# Antibody Fv edits against 50S ribosomal protein L17

The target is 50S ribosomal protein L17 from Saganbacteria: MRHKRKLKKLGRPTDQRLALLRDGVLALIKYGKIKTTVTRAKEIRKMAEKLLTLGKKGTVASRREAYKKLGDRDSVGKLFEIASRFAERNGGFTRQTKIGVRRGDAVAIASIEFVD

The starting Fv, with each chain numbered sequentially: VH: DVQLQESGPSLVKPSQTLSLTCSVTGDSRGIQRLSWIRKFPGNRLEYMGYVSSRGRAYYNPSLKSRISITRDTSKNQYYLDLNSVTTEDTATYYCANLFYDYWGQGTLVTVSA VL: DIVLTQSPATLSVTPGNSVSLSCRASQSIYQYMHWYQQKSHESPRLLIKYTTERESGIPSRFSGSGSGTDFTLSINSVETEDFGMYFCQQVKSGLYTFGGGTKLEIK

This is the structural model for those sequences.
């Protein structure tokens, strides 16, 4: 066994958390709305808002930076098209709504979606 | 994946309202915005407007006084109403999703007396 | 409004030759340009998105280039199935306007 055991998996590092956040943002781009825990929703929303601000620039450099964060070319294209709809808005591109708690562990659940 | 199909009358008289339906089948979650586009006999395309997943619409200013785009989520249907039509509204009408990778087959609507 | 001007209006070509289709925007649209192919009695087919990104399933003989106000769709070694109408579309803001189209026809 590598010395990445349960202590390591109990403290499993930033890489796993970043991957989960990226996957959440990718799903938000694809579907326009997602459900997740309130805590995770806050982080996904923060990342999505930064990416949308980047997408509003619409430059080759901003597309490259977005690709570094998303790792998926098709999703970068979709993000930039979504961003083009917010030309006159400075921030506040997403809405988070608390929708309940999960029965098993009572964790607060929220939805995130793009505003109109 | 998603399939889109336009339906409605093929002939409308001048001054009447043109009403079309776009029916969505398949994974409707991929429809974040549903757009209406038309192609005139001279092959010119015109973006007419869209309605969002929350029901908010955006219209081409040239059509704004006579166009309405709405939806019924329980039926997975989207609607185009164009009032007071003239022969200049004769066109093939298409619905398309947000990313324009899914288009309906198009429906030809002729406006004549 | 952002106006897109496509040229030429008609382009006659012998299969096997290469062509370039032009689209010019009235103001900068950065990289927010899409290209479509439309054959008779068919829906528009997305070819190129965001100036250079080929849509899945589109042959590699199609490519896009440009930025700002000047954009080009290139078709290397035109095949008989490529004849039809080609449209550019801006997706930067407001009305997502289309160009007037270029008809690609057999010479």
């Amino acid at each position: 066994m590598r010395h990445k055991r349960k202590l390591k998996k109990l403290g499993r590092p930033t890489d796993q958390r970043l991957a989960l956040l990226r996957d959440g943002v990718l799903a938000l781009i694809k579907y326009g709305k997602i459900k997740t825990t309130v805590t995770r929703a806050k982080e996904i929303r923060k990342m999505a808002e930064k990416l949308l601000t980047l997408g509003k620039k619409g430059t080759v450099a901003s597309r490259r930076e977005a690709y570094k964060k998303l790792g998926d070319r098709d999703s970068v294209g979709k993000l930039f098209e979504i961003a083009s709809r917010f030309a006159e808005r400075n921030g506040g591109f997403t809405r988070q709504t608390k929708i309940g708690v999960r029965r098993g562990d009572a964790v607060a659940i929220a939805s995130i979606e793009f505003v109109d | 994946d998603v399939q889109l199909q336009e339906s409605g009358p093929s002939l409308v008289k001048p001054s009447q309202t043109l009403s079309l339906t776009c029916s969505v089948t398949g994974d409707s979650r991929g429809i974040q915005r549903l757009s209406w586009i038309r192609k005139f006999p001279g092959n010119r395309l015109e973006y007419m407007g869209y309605v969002s997943s929350r029901g908010r619409a955006y219209y081409n200013p040239s059509l704004k006084s006579r166009i309405s785009i709405t939806r019924d989520t329980s039926k997975n249907q989207y609607y185009l109403d164009l009032n007071s039509v003239t022969t200049e509204d004769t066109a093939t009408y298409y619905c398309a999703n947000l990313f324009y990778d899914y288009w309906g087959q198009g429906t030809l609507v002729t406006v004549s007396a | 409004d952002i106006v897109l001007t496509q040229s030429p209006a008609t382009l006659s070509v012998t299969p096997g030759n290469s062509v370039s289709l032009s689209c010019r925007a009235s103001q900068s649209i950065y990289q927010y340009m899409h290209w479509y192919q439309q054959k008779s009695h068919e829906s528009p087919r997305l070819l190129i998105k965001y100036t250079t990104e080929r849509e899945s399933g589109i042959p590699s003989r199609f490519s896009g280039s440009g930025s700002g106000t000047d954009f080009t769709l290139s078709i290397n070694s035109v095949e008989t199935e490529d004849f039809g109408m080609y449209f550019c579309q801006q997706v930067k803001s407001g009305l997502y306007t289309f160009g007037g189209g270029t008809k690609l026809e057999i010479k």

All structures and binding effects described here come from computation rather than measurement.

## CDR-H2 and the surrounding loops

Round 1 combines heavy-chain R33A and Y100F with light-chain Y50D. Heavy-chain R33 lies against the like-charged target R85, and heavy-chain Y100 grazes target E81. Light-chain Y50 contacts target R63, G77 and E81, hydrogen bonding to the last two. Predicted binding drops sharply, and the variant has no reliable placement. An aspartate replacing the ring would face the acidic target E81, a plausible cause, although the edits cannot be separated.

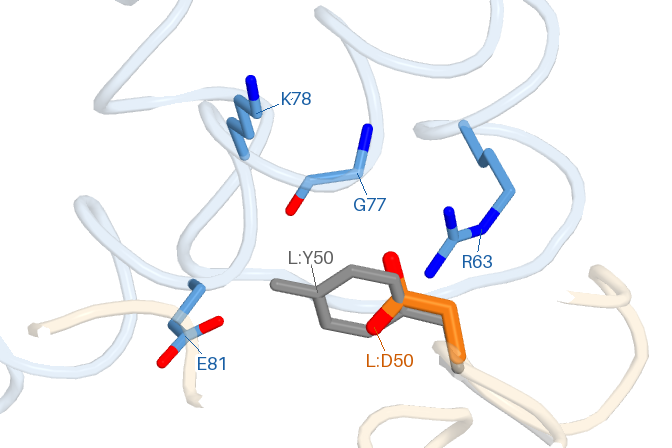
Light-chain Y50D, overlaid on the parent's pose near target R63, G77, K78 and E81, with the old side chain gray, the new one orange and target residues blue. Here and below, any dashes link polar atoms that lie close in one sampled model; a bond that most other predictions lack is treated as absent in the text.

Round 2 makes heavy-chain R56F, replacing a CDR-H2 arginine that rests against target D116. In silico, affinity declines relative to the parent sequence. The variant's position is uncertain, but a phenyl ring probably suits this acidic residue less well than a positive charge does.

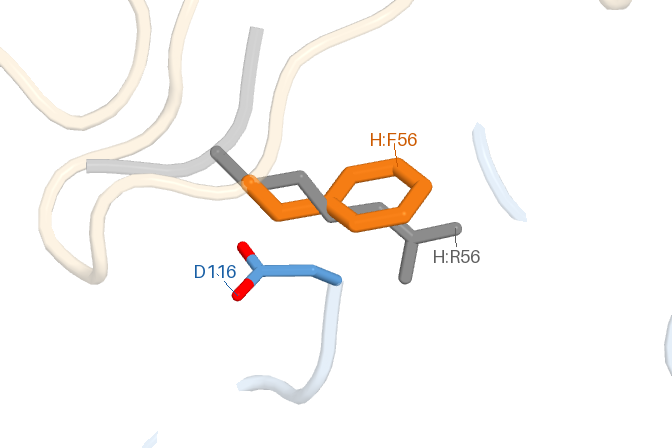
Heavy-chain R56F beside target D116.

Round 3 introduces heavy-chain S52Y, R56Y and F99Y. Heavy-chain S52 hydrogen bonds to target D116, which heavy-chain R56 also touches, while heavy-chain F99 lies against target K78, E81 and I82. This variant is predicted to be a much weaker binder than the parent sequence. No dependable pose emerges. Two bulky rings may crowd target D116, but the CDR-H3 edit could also contribute.

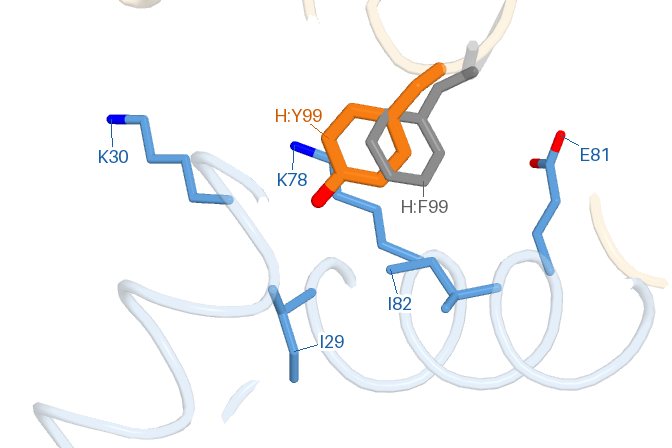
Heavy-chain F99Y, overlaid on the parent's pose, with target I29, K30, K78, E81 and I82.

Round 4 joins heavy-chain S52N and R54N with light-chain S93H. Alongside the heavy-chain S52 bond to target D116, heavy-chain R54 forms a salt bridge with target E113 and touches target D116 and the like-charged R95. Light-chain S93 brushes target S84. Modelled binding goes down, and the complex is left unresolved. Asparagine cannot make the salt bridge, which is one possible explanation.

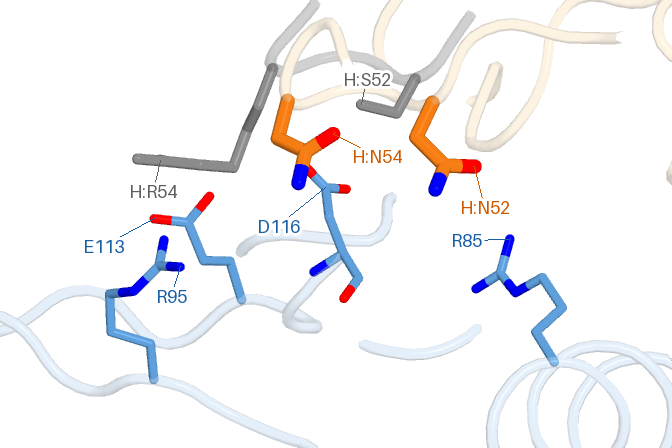
Heavy-chain R54N and S52N, overlaid on the parent's pose, with target R85, R95, E113 and D116.

## CDR-H3 and the flanking contacts

Round 5 tests heavy-chain L98V, shortening a CDR-H3 leucine that leans on target R85. Computed affinity is on par with the parent sequence, and the edit is not kept. The valine only skims target E81 and R85. Light-chain Y50 gains contact with target F80, while light-chain E53 loses contact with target R73. The leucine's extra reach seems to matter little.

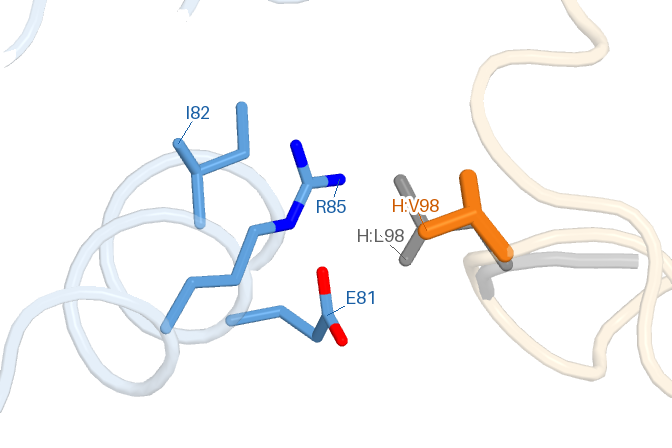
Heavy-chain L98V near target E81, I82 and R85.

Round 6 pairs heavy-chain D27L with light-chain Y32E. Heavy-chain D27 hardly reaches target Y31, whereas light-chain Y32 hydrogen bonds to the backbone of target G55 and contacts target G58 and F80. The variant is expected to bind far more weakly than the parent sequence. It cannot be placed with confidence. Putting a charge in place of a ring beside the nonpolar target F80 is the likelier cause, though neither edit is isolated.

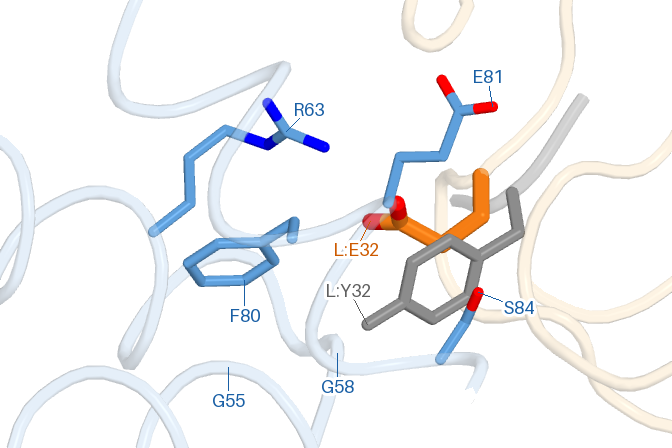
Light-chain Y32E, overlaid on the parent's pose, with target G55, G58, R63, F80, E81 and S84.

Round 7 combines heavy-chain R56I and F99G with light-chain Y96R. The old residues respectively touch target D116, cover target K78, E81 and I82, and hydrogen bond to target S84. Predicted binding falls, with no trustworthy structure. Glycine removes a whole packing surface and the new arginine could repel target R85, but the loss cannot be assigned to one edit.

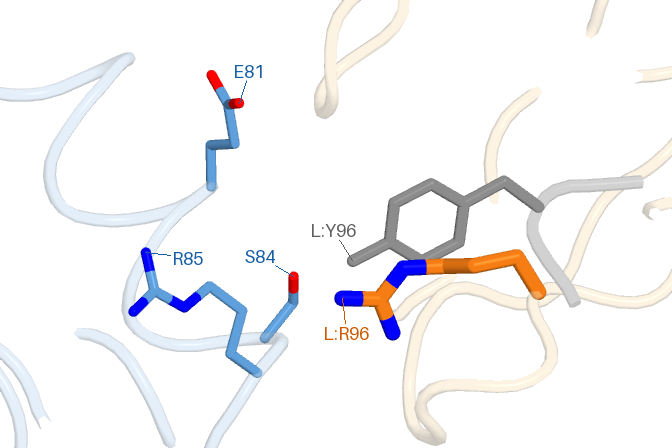
Light-chain Y96R with target E81, S84 and R85.

Round 8 makes heavy-chain R54Y alone, at the arginine that pairs with target E113 and lies close to target R95 and D116. In silico, affinity declines steeply from that of the parent sequence. The pose is again uncertain. Together with round 4, this suggests that attraction to the two acidic residues outweighs any repulsion from target R95.

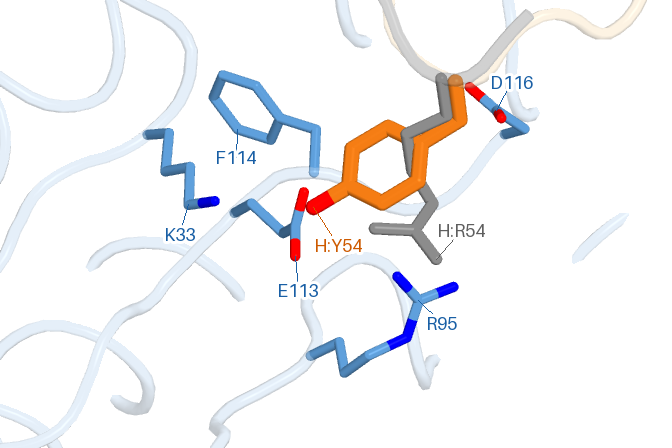
Heavy-chain R54Y, overlaid on the parent's pose, with target K33, R95, E113, F114 and D116.

## Along the helix from target K78 to R85

Round 9 makes heavy-chain R33Y, replacing the CDR-H1 arginine that presses against target R85. The variant is a stronger predicted binder and becomes the parent sequence. Tyrosine keeps the contact with target R85, while heavy-chain R54 loses some packing against target E113. The gain probably comes from removing charge repulsion while retaining a broad surface for the target arginine to lie on. The alanine of round 1 offers no such surface, though other edits accompany it.

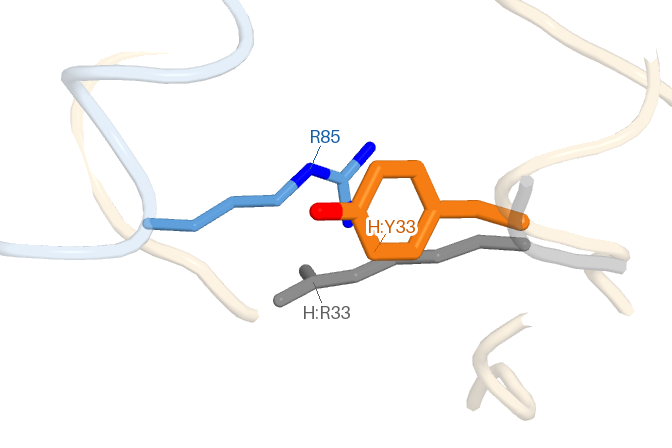
Heavy-chain R33Y beside target R85.

Round 10 tests light-chain K92Y, at a CDR-L3 lysine in marginal contact with target S84. Computed binding goes down. The tyrosine finds no lasting partner, and the binder shifts. Light-chain Y32 loses target G55 and G58, and light-chain Y50 loses target R63, although heavy-chain F99 gains a backbone hydrogen bond to target K78. The cost appears to be indirect, arising from the disturbed light-chain contacts.

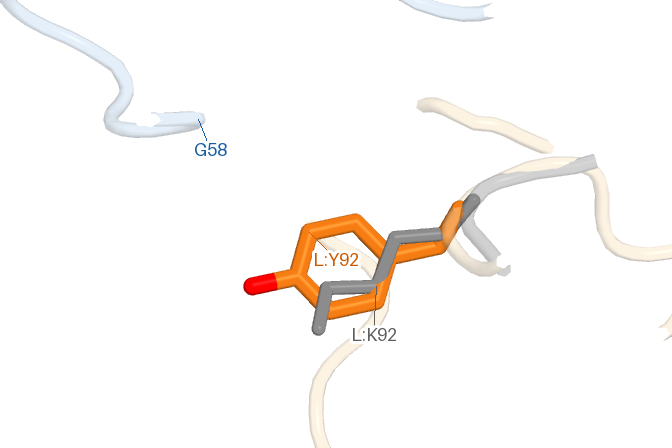
Light-chain K92Y and target G58, with the parent binder overlaid on the new pose.

Round 11 makes heavy-chain F99T, removing the ring that spans target K78, E81 and I82. Modelled affinity declines relative to the parent sequence. Threonine still touches target K78 and E81 but no longer reaches I82, and heavy-chain L98 picks up contact with target E81. Nonpolar reach toward target I82 probably matters. Size may not be enough, since the tyrosine variant of round 3 also fares poorly, albeit with other edits.

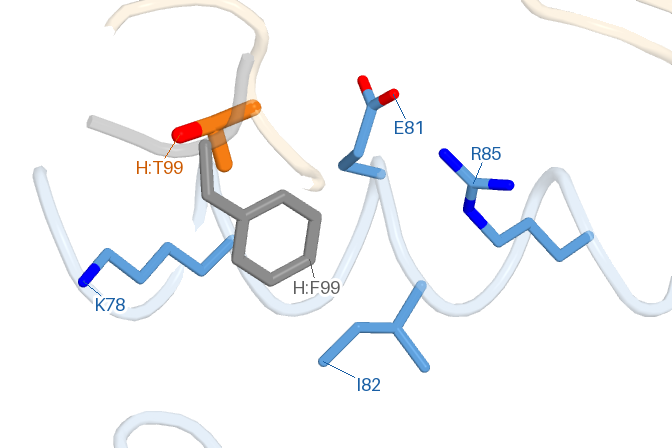
Heavy-chain F99T with target K78, E81, I82 and R85.

## CDR-H1 and the light-chain face

Round 12 pairs heavy-chain G30I with light-chain S93N, at positions that only brush target K30 and S84, respectively. The variant is predicted to bind more strongly, and both edits enter the parent sequence. The isoleucine has no persistent target contact, and the asparagine still just grazes target S84. The contacts do not explain the gain, and neither edit can be credited alone.

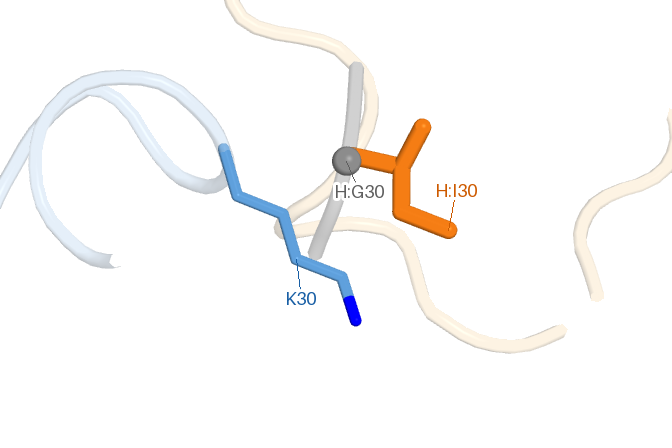
Heavy-chain G30I near target K30.

Round 13 makes light-chain Y32F, at the tyrosine that bonds to the target G55 backbone and lies against target F80. Predicted binding stays about the same, so the parent sequence is retained. The phenylalanine settles against target A83, S84 and A87. Light-chain Q31 gains contact with target G58, and light-chain Y50 touches target F80 and bonds to its backbone. These contacts may offset the lost hydrogen bond. Read with round 6, this suggests that the ring matters more than its hydroxyl.

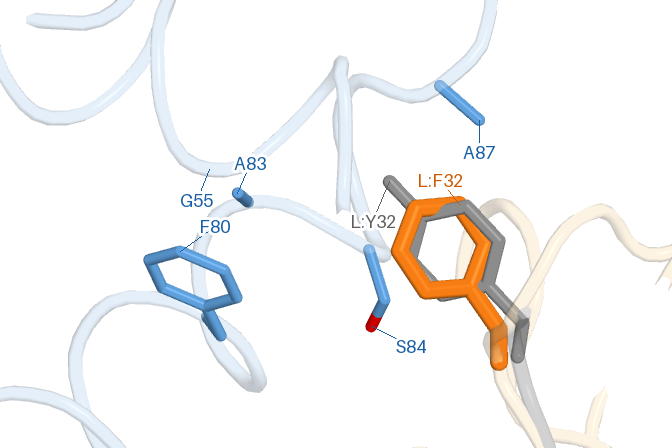
Light-chain Y32F with target G55, F80, A83, S84 and A87, with the parent binder overlaid on the new pose.

Round 14 combines heavy-chain Y50V and R56H with light-chain K49Y. Heavy-chain Y50 skims target R85, heavy-chain R56 touches target D116, and the light-chain framework residue K49 forms a salt bridge with target D74. In silico, affinity falls far below that of the parent sequence. No clear binding arrangement is found. Two positive charges are withdrawn from acidic partners, which may explain the drop, though their shares are unknown.

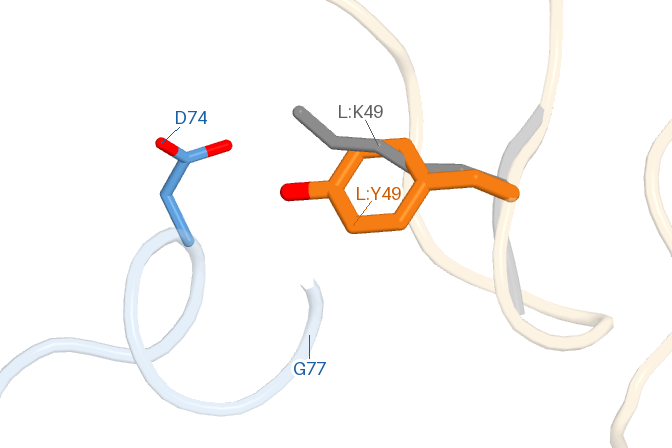
Light-chain K49Y, overlaid on the parent's pose, with target D74 and G77.

Round 15 introduces light-chain Y30N, Q31F and T52D. Light-chain Y30 grazes target G58, while light-chain Q31 and T52 have no consistent partner. The variant is a stronger predicted binder than the parent sequence, and all three edits are kept. The asparagine hydrogen bonds to the target G58 backbone, the phenylalanine lies against target R63 and F80, and the aspartate forms a salt bridge with target R73. Elsewhere, heavy-chain R29 bonds to target Y31, light-chain Y32 touches target E81, and the light-chain N93 backbone bonds to target S84. Matching underused positions to nearby target chemistry probably helps, although no edit is tested alone.

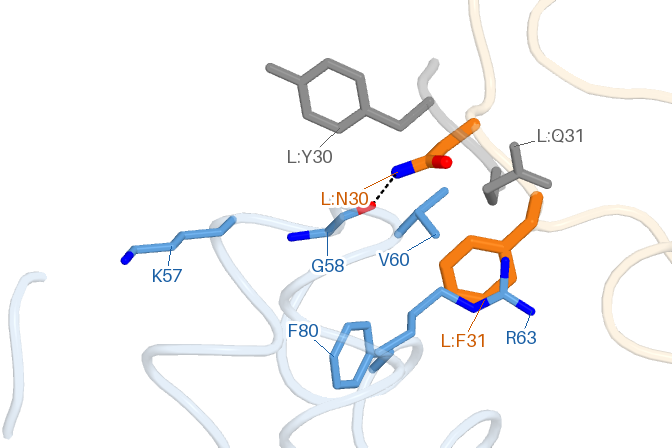
Light-chain Q31F and Y30N with target K57, G58, V60, R63 and F80.

## The interface as a whole

The best design carries heavy-chain G30I and R33Y with light-chain Y30N, Q31F, T52D and S93N. It is predicted to bind far better than the starting Fv, with moderate confidence in the modelled interface.

Its sequence is: VH: DVQLQESGPSLVKPSQTLSLTCSVTGDSRIIQYLSWIRKFPGNRLEYMGYVSSRGRAYYNPSLKSRISITRDTSKNQYYLDLNSVTTEDTATYYCANLFYDYWGQGTLVTVSA VL: DIVLTQSPATLSVTPGNSVSLSCRASQSINFYMHWYQQKSHESPRLLIKYTDERESGIPSRFSGSGSGTDFTLSINSVETEDFGMYFCQQVKNGLYTFGGGTKLEIK

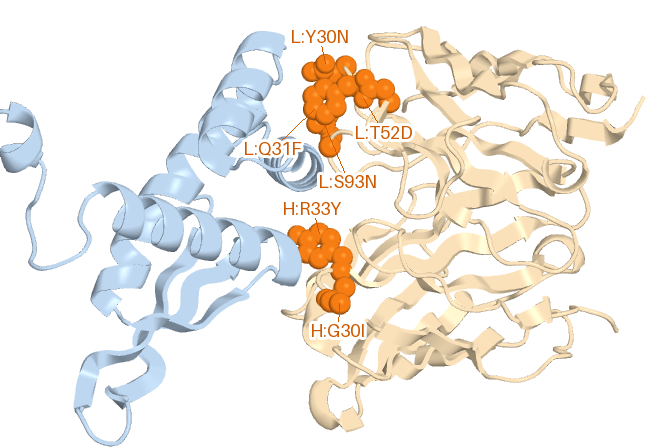
The final complex, with the target pale blue, the binder pale orange and side chains that differ from the start shown as orange spheres.

Along the target helix from K78 to R85, the predictions favor aromatic side chains: tyrosine at heavy-chain 33 against target R85, phenylalanine at heavy-chain 99 reaching target I82, and either ring at light-chain 32. With less direct evidence, they also favor light-chain Y50 at target E81 and light-chain F31 between target R63 and F80.

Around that helix, they favor opposite charges. The clearest cases are heavy-chain R54 and R56 at target E113 and D116. Light-chain K49 at target D74 and light-chain D52 at target R73 fit the pattern but are tested only in combination. Hydrogen bonds complete the modelled interface, from heavy-chain S52 to target D116, light-chain N30 to target G58, and light-chain Y96 to target E81 and R85. Heavy-chain R29 and Q32, never edited, hold target I29 to G32.

The predictions argue against a positive charge at heavy-chain 33, uncharged replacements for the CDR-H2 arginines, a small residue at heavy-chain 99 and tyrosine at light-chain 92. More tentatively, they disfavor acidic residues in place of the rings at light-chain 32 and 50.